Stepwise changes to a nanobody against a transglycosylase SLT domain-containing protein

The target is a transglycosylase SLT domain-containing protein: MIEILVGCLFPILLTPDTLTEYRECRETQYMVYSVEQWLPTIQSYFKDEDVVRAAKVIFCESSGRPTVVGQNTDGTNDVGLWQFNDNTWAWLKSKLGIIGERTNPEVATRYAAWLIYNDGWHHWNSSKHCWKGNYDV

The starting nanobody, numbered sequentially along its chain, is: QVQLQESGGGLVQAGGSLRLSCAGSGRTSSIYAVAWFRQAPGKEREFVSSINFFLDSTVYRDSVKGRFTIARDNAANAVYLQMNSLKPEDTAVYYCAATSLRRGERYWGQGTQVTVSS

Co-folded model of the target and the binder:
Amino acid sequence: MIEILVGCLFPILLTPDTLTEYRECRETQYMVYSVEQWLPTIQSYFKDEDVVRAAKVIFCESSGRPTVVGQNTDGTNDVGLWQFNDNTWAWLKSKLGIIGERTNPEVATRYAAWLIYNDGWHHWNSSKHCWKGNYDV
Amino acid sequence: QVQLQESGGGLVQAGGSLRLSCAGSGRTSSIYAVAWFRQAPGKEREFVSSINFFLDSTVYRDSVKGRFTIARDNAANAVYLQMNSLKPEDTAVYYCAATSLRRGERYWGQGTQVTVSS
């Protein structure tokens, strides 16, 4: 896409190596562009070692869009930056007395972090093929 | 700010091995990729290898494929470049570069010399 050119400098000298770096930059730029704005929000609630993983989950779930809705075959919706399911969100609101909506990026990220640190990353297993890599430790 | 420190360079005979390490300090939580570059005297800096935690990928320049391996060192919270079957043409100053989720932010180390003798 045209926005891929922003922040990836086409090399002045066209060599196999400068082209390789440019291509890698372009491949990652869409992902980075999608989540860069949420970095401060992620850092407010996630431990340092988890910031990149959290950013990747957000990319995998919503492409960084805080109001996106995904429909499930059981009639429920996954909503927002973290794609919280209707049932999970209702449970969290009841359990924790949450004020705010899963479409609010601060609220969604705060309680994604709570859920991850109290119960685990498995709540996002449906997108695990996207965010869990060999380099995660 | 992020500070990077390379280590592991030195003098080695052709056919030998070295392991370079890129250790980061400061605000490293947003670093999603690390790359190695090298520059020989009188030549332009060239890409060697990269590891990307968003793409879950590693990339190598063709001339080092099968000889060099880039990986994360979990124990040291660092990225290393294992260089095997070294050749005189691998002689260069090696730099690591770290790329942040903050677009446009790239941090460079000061470099470590690798010298491969015949």
């Amino acid at each position: 896409m045209i926005e891929i050119l922003v922040g990836c400098l086409f090399p002045i000298l066209l060599t196999p190596d400068t082209l390789t770096e440019y291509r890698e930059c372009r491949e990652t730029q869409y992902m980075v562009y999608s989540v860069e704005q949420w970095l401060p929000t992620i850092q407010s609630y996630f431990k340092d070692e988890d910031v990149v993983r959290a950013a990747k989950v957000i990319f995998c779930e919503s492409s960084g869009r805080p109001t996106v809705v995904g429909q499930n075959t059981d009639g429920t919706n996954d909503v927002g930056l973290w794609q919280f399911n209707d049932n999970t969100w209702a449970w969290l609101k009841s359990k924790l007395g949450i004020i705010g909506e899963r479409t609010n990026p601060e609220v969604a990220t705060r309680y994604a972090a709570w859920l991850i640190y109290n119960d685990g990353w498995h709540h996002w297993n449906s997108s695990k093929h996207c965010w869990k890599g060999n380099y995660d430790v | 700010q992020v500070q990077l420190q390379e280590s592991g360079g030195g003098l080695v005979q052709a056919g030998g091995s070295l392991r370079l390490s890129c250790a980061g300090s400061g605000r490293t939580s947003s670093i999603y990729a690390v790359a190695w570059f090298r520059q020989a005297p009188g030549k332009e800096r060239e890409f060697v290898s990269s590891i990307n935690f968003f793409l879950d990928s590693t990339v190598y320049r063709d001339s080092v494929k099968g000889r060099f391996t880039i990986a994360r060192d979990n124990a040291a919270n660092a990225v290393y470049l294992q260089m095997n079957s070294l050749k005189p043409e691998d002689t260069a100053v090696y730099y690591c570069a770290a790329t942040s989720l903050r677009r446009g932010e790239r941090y460079w180390g000061q470099g470590t010399q690798v010298t491969v003798s015949s």

All complexes described here are computer models, and every binding outcome is a prediction drawn from them rather than a measurement.

Applied to the starting binder, Tyr32Lys and Arg106Gln are predicted to strongly disfavor binding. Tyr32 in CDR1 rests against target Thr28 and Val32, whereas Arg106 in CDR3 has no stable partner. The variant cannot be placed reliably, possibly because a charged lysine is a poor substitute for a ring on this largely nonpolar patch.

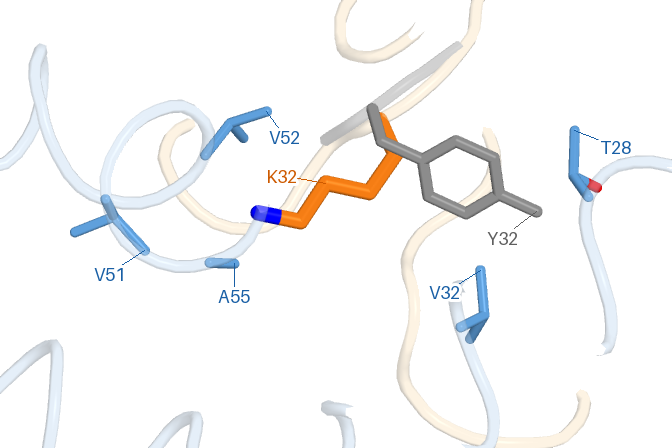
Tyr32Lys overlaid on the earlier pose near target Thr28 and Val32, with the old side chain gray, the new one orange and target residues blue. Here and below, any dashes link polar atoms that lie close in one sampled model; the text goes by what most predictions agree on, which may be fewer bonds.

In step 2, the Asn52Leu/Asp56Trp variant, modelled with the target, is seemingly a weaker binder. Both changes lie in CDR2, where Asp56 forms a salt bridge with target Lys56. The variant sits differently, with Leu52 against target Leu39 and Trp56 only grazing target Glu3. Added bulk or the lost charge may displace the loop.

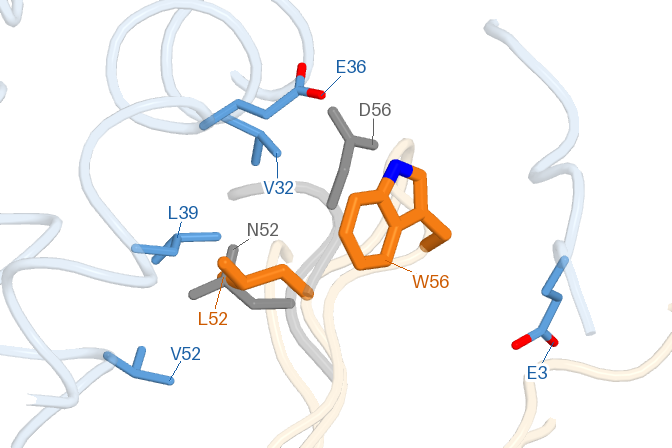
Asn52Leu and Asp56Trp near target Glu3 and Leu39, with the old binder overlaid on the new pose.

Following Ser29Thr and Asp56Asn in step 3, the binder is expected to bind far more weakly. Ser29 in CDR1 hydrogen-bonds to target Gln43 and lies against target Asp48 and Val51. Threonine may crowd that site, while asparagine removes the charge facing target Lys56, but no dependable pose emerges to show either effect.

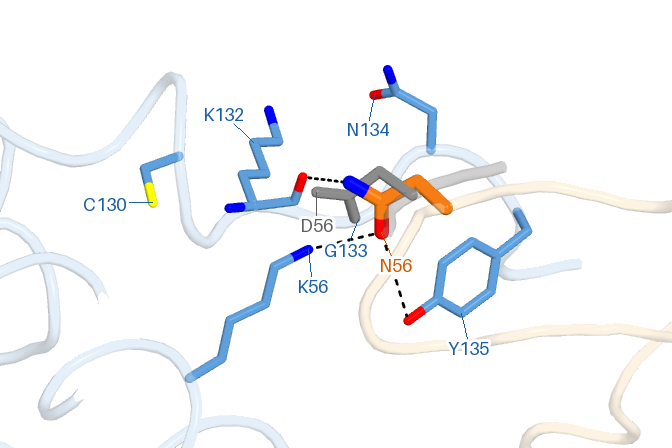
Asp56Asn near target Lys56, Gly133 and Tyr135.

Applied to the running best in step 4, Ser30Val and Ile31Val are computed to disfavor binding. In CDR1, Ser30 contacts target Leu39, and Ile31 scarcely reaches target Val52. The variant's placement is uncertain, and these modest contacts do not explain the loss.

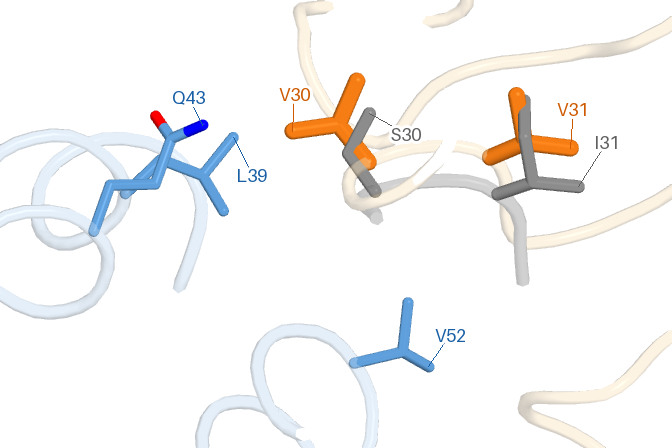
Ser30Val and Ile31Val near target Leu39, Gln43 and Val52.

The modelled Asn52Arg/Arg103Asn variant of step 5 appears to be a much weaker binder. Arg103 in CDR3 lies against target Tyr33 and makes a salt bridge and a backbone hydrogen bond with target Glu36. Asn52 only brushes target Thr28 and Tyr135. The variant has no settled pose, perhaps because arginine is too large at 52 or asparagine too short at 103.

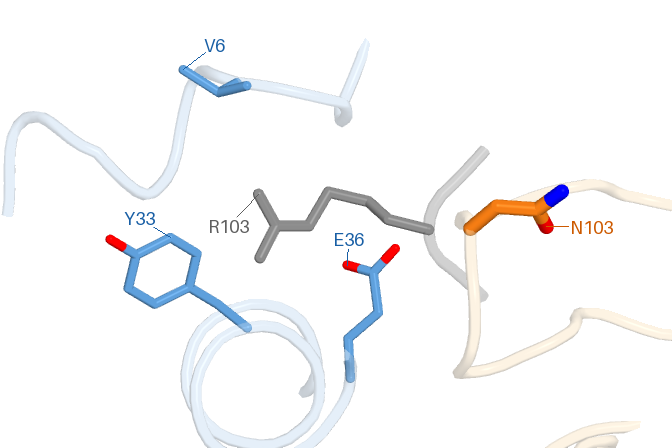
Arg103Asn overlaid on the earlier pose near target Tyr33 and Glu36.

After Phe54Tyr and Thr58Gln in step 6, predicted binding is weaker. In CDR2, Phe54 nestles among target Met31, Val52, Ala55 and Lys56, and Thr58 meets target Tyr135. The new contacts are uncertain, but a tyrosine hydroxyl may be costly to bury in this mostly hydrophobic pocket.

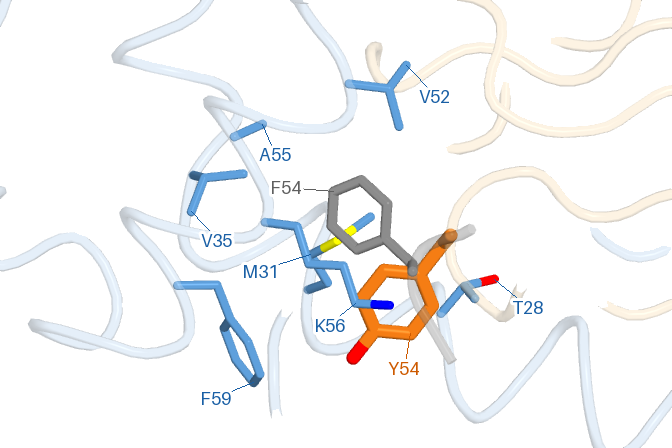
Phe54Tyr near target Met31, Val52, Ala55 and Lys56.

Applied in step 7, Asn52His and Asp56Met are predicted to disfavor binding sharply. Methionine cannot reproduce the salt bridge to target Lys56, and histidine adds bulk near target Thr28. Either might account for the lack of a well-defined complex.

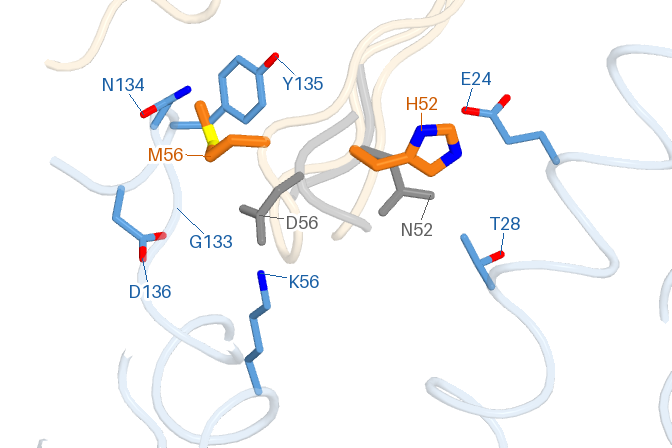
Asn52His and Asp56Met overlaid on the earlier pose near target Thr28, Lys56 and Tyr135.

In step 8, the modelled Asn52Lys/Arg103Met variant is seemingly a far weaker binder. It gives up the charge that pairs with target Glu36 and has no reliable orientation. Position 52 is also enlarged again, so the loss cannot be assigned to the salt bridge alone.

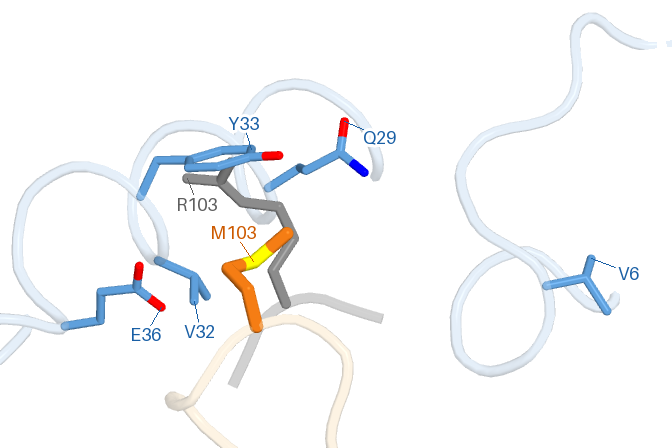
Arg103Met near target Val32, Tyr33 and Glu36.

Following Ser50Ile and Leu101His in step 9, the binder is expected to bind much more weakly. Ser50 in CDR2 makes no persistent contact, while Leu101 in CDR3 touches target Leu39. The variant cannot be positioned with confidence, perhaps because polar histidine suits that hydrophobic neighbor poorly.

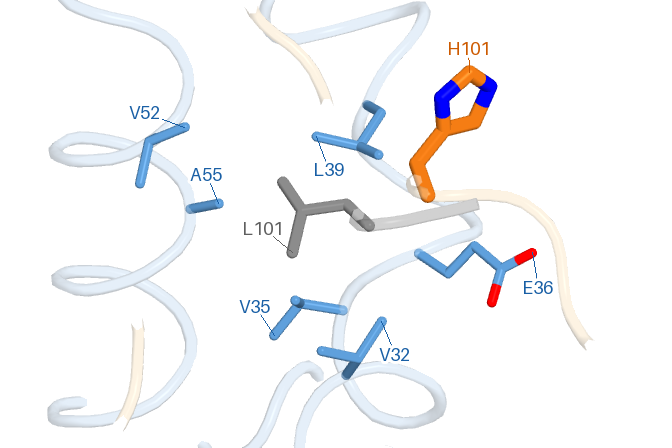
Leu101His near target Val32, Leu39 and Val52.

Applied to the running best, still the starting binder, Phe53Trp and Leu55Val in step 10 are predicted to strongly favor binding. In CDR2, Phe53 contacts target Tyr135 and makes a backbone hydrogen bond to target Lys56, whereas Trp53 rests on target Val52. Val55 keeps the leucine's contact with target Met31 and exchanges target Glu27 for Glu24 and Thr28. Binder Phe54 trades target Val52 for Thr28 and Val32, and binder Val59 reaches target Thr20. Together the changes seem to seat the loop better along the target helix, and both are carried forward.

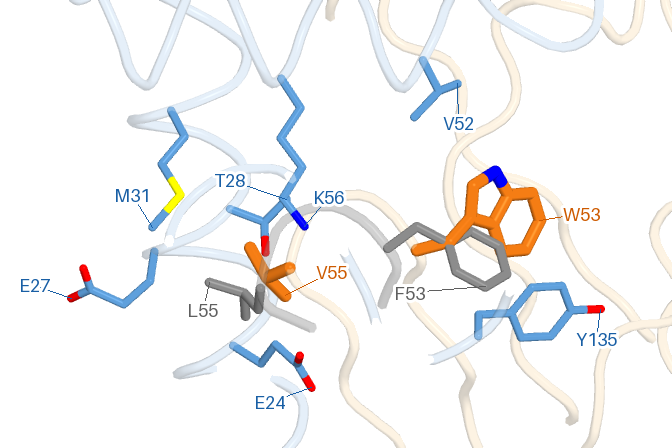
Phe53Trp and Leu55Val near target Glu24, Thr28, Met31 and Val52.

The Asp56Gly/Arg103Ile variant of step 11, modelled in complex, is seemingly a stronger binder. The salt bridges to target Lys56 and Glu36 both disappear, and Gly56 merely skims the target loop from Gly133 to Tyr135. Ile103 keeps the backbone hydrogen bond to target Glu36 and lies against target Val6, Val32, Tyr33 and Glu36, while binder Phe54 regains target Val52. Broader nonpolar contact may outweigh the lost charge pairs, so neither bridge appears essential. Both changes are kept.

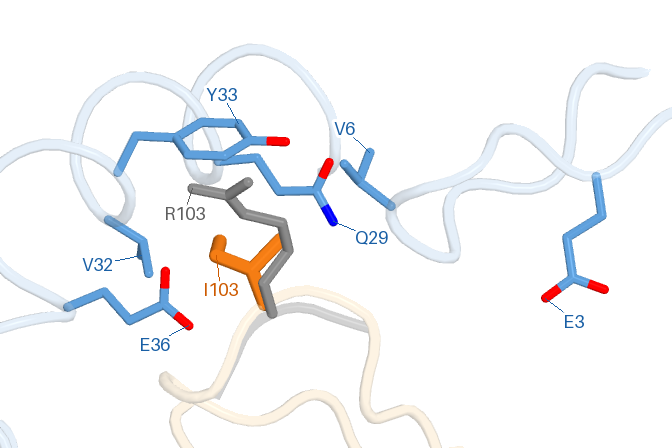
Arg103Ile near target Val6, Val32, Tyr33 and Glu36.

After Tyr32Gln and Thr58Lys in step 12, computed binding is far weaker. Binder Tyr32 now covers target Thr28, Val32 and Val52, while Thr58 hardly touches target Tyr135. No trustworthy pose results, and as in the first step, loss of the aromatic ring is a plausible cause.

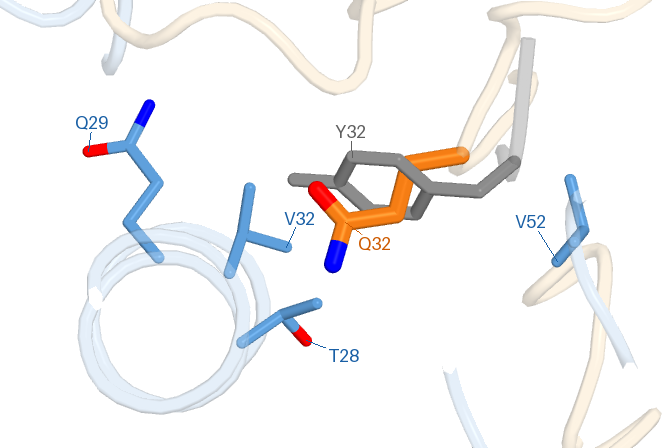
Tyr32Gln overlaid on the earlier pose near target Thr28, Val32 and Val52.

Applied to the running best in step 13, Val59Ile and Ile103Leu are predicted to favor binding. Ile59 in CDR2, one carbon larger than valine, adds target Glu21 to its contacts with Thr20 and Glu24. Leu103 exchanges target Val6 for Ile4 and Gln29, retaining its other partners and the backbone hydrogen bond. The gain may reflect a closer fit at either site, and both changes are carried forward.

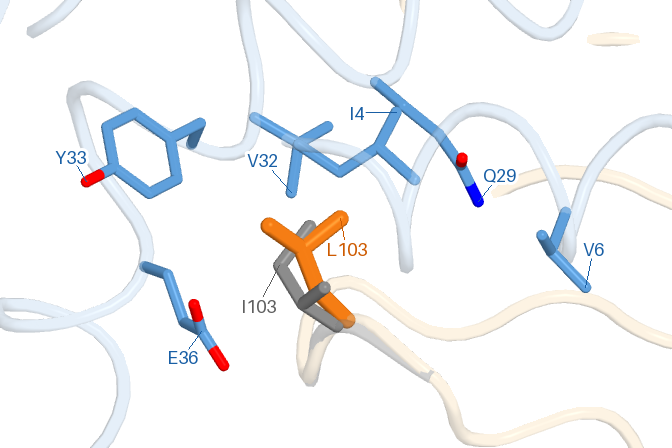
Ile103Leu near target Ile4, Gln29, Tyr33 and Glu36.

In step 14, the modelled Ser30Arg/Arg102Lys variant appears to bind far more weakly. Ser30 in CDR1 and Arg102 in CDR3 both lean on target Leu39. The variant's pose is unresolved; a long arginine at 30 may crowd this shared site.

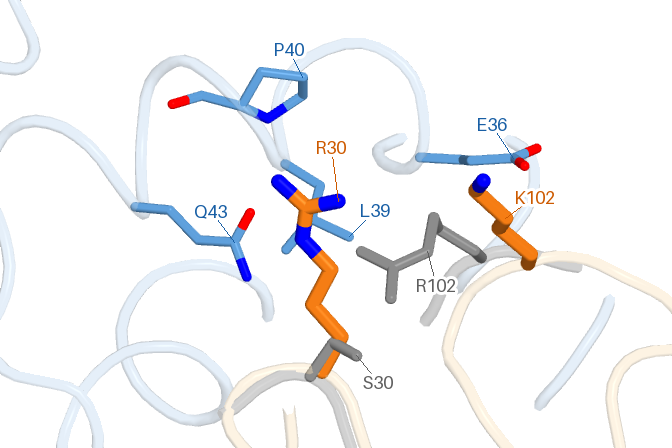
Ser30Arg and Arg102Lys overlaid on the earlier pose near target Leu39 and Gln43.

Following Arg27Phe and Leu101His in step 15, the binder is expected to bind much more weakly. Arg27 in CDR1 has no lasting contact, but Leu101 now sits among target Val32, Leu39, Val52 and Ala55. As in step 9, no reliable complex forms, which suggests that this hydrophobic cluster disfavors histidine, although neither step isolates the change.

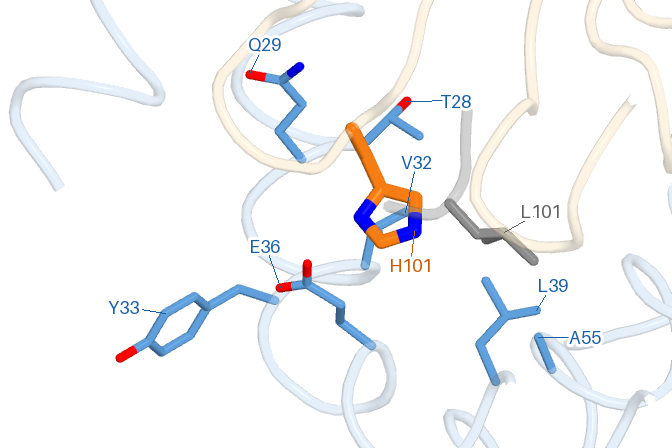
Leu101His overlaid on the earlier pose near target Val32, Leu39 and Ala55.

Applied in step 16, Phe54Tyr and Ser57Thr are computed to strongly disfavor binding. The binder shifts, and Tyr54 lies against target Tyr30, outside the pocket that held phenylalanine. Ser57 in CDR2 hydrogen-bonds to target Glu24, whereas Thr57 finds no steady partner, and the bond from binder Ser50 to target Glu21 is also lost. This echoes step 6 in suggesting that the pocket tolerates a hydroxyl poorly, though threonine may contribute.

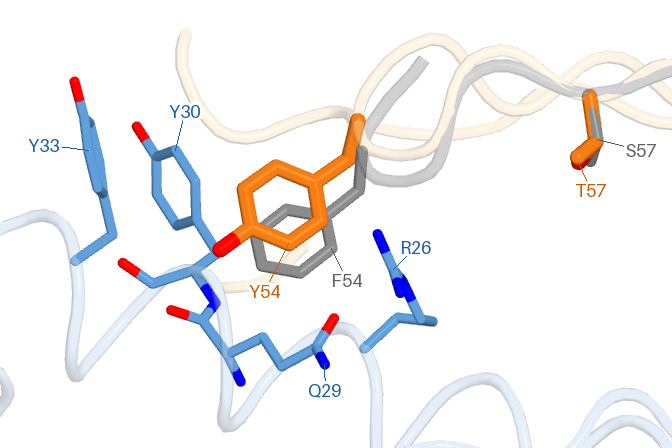
Phe54Tyr and Ser57Thr near target Arg26 and Tyr30, with the old binder overlaid on the new pose.

The Ser29Arg/Asn52Gly variant of step 17 is, as modelled, seemingly a much weaker binder. Ser29 hydrogen-bonds to target Gln43, and Asn52 by now does so to target Thr28. The variant cannot be placed reliably, perhaps because arginine overfills the first site and glycine offers no side chain to the second.

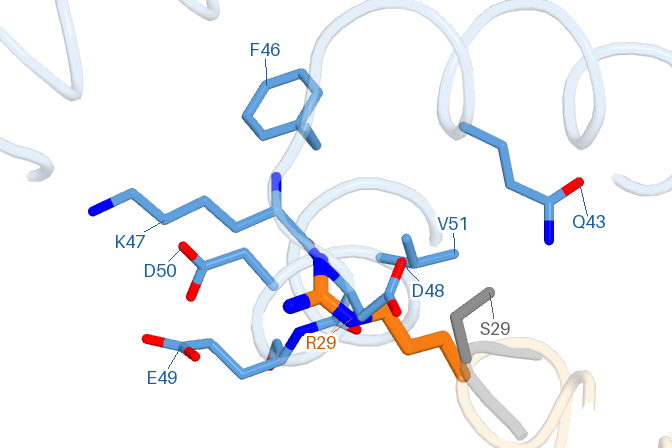
Ser29Arg overlaid on the earlier pose near target Gln43, Asp48 and Val51.

Following Ile59Val and Arg102Thr in step 18, the binder is predicted to bind more weakly. Val59 keeps target Thr20 but loses Glu21 and Glu24, and Thr102 only grazes target Glu36 and the Leu39 on which arginine rested. Binder Ser50 also loses its hydrogen bond to target Glu21. New contacts from framework Phe37 and Trp108 to target Leu9 apparently do not compensate for the shorter side chains.

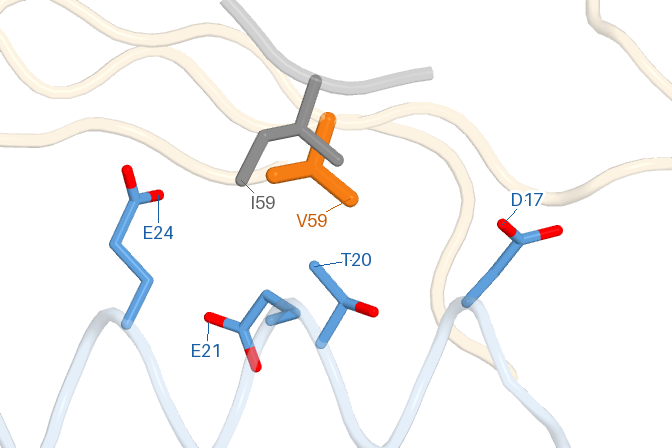
Ile59Val near target Thr20, Glu21 and Glu24.

The overall best design comes from step 13 and is predicted to bind far better than the start. It carries Phe53Trp, Leu55Val, Asp56Gly, Val59Ile and Arg103Leu: QVQLQESGGGLVQAGGSLRLSCAGSGRTSSIYAVAWFRQAPGKEREFVSSINWFVGSTIYRDSVKGRFTIARDNAANAVYLQMNSLKPEDTAVYYCAATSLRLGERYWGQGTQVTVSS

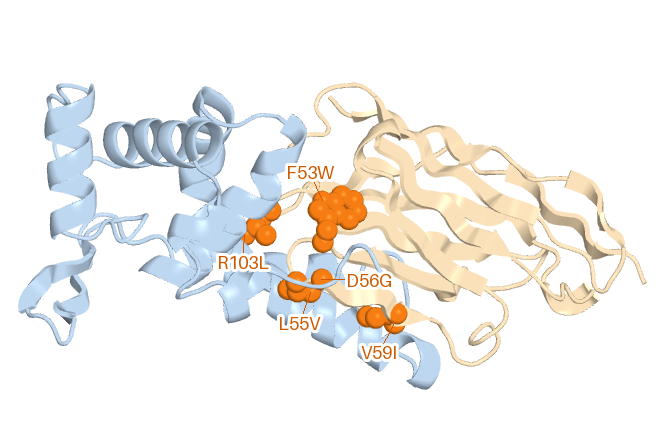
The final complex, with the target pale blue, the binder pale orange and side chains that differ from the start as orange spheres.

The predictions favor a binder that covers the target's helices with well-fitted aromatic and aliphatic side chains. Binder Tyr32, Phe54 and Leu101 share the hydrophobic surface around target Val32 and Val52, supported by Trp53 and Val55. Leu103 packs beside target Tyr33 and Glu36 with its backbone hydrogen bond intact, Ile59 spans target Thr20 to Glu24, and Ser30 and Arg102 flank target Leu39. Small polar residues at binder positions 29, 50, 52 and 57 supply hydrogen bonds, while the salt bridges at 56 and 103 appear dispensable when glycine and a branched aliphatic residue replace them together.

Because all changes came in pairs, these preferences remain inferences. The predictions argue against polar replacements at binder positions 32 and 101, a hydroxyl on the ring at 54, larger side chains at 29, 30 and 52, and shortening 59 and 102 together.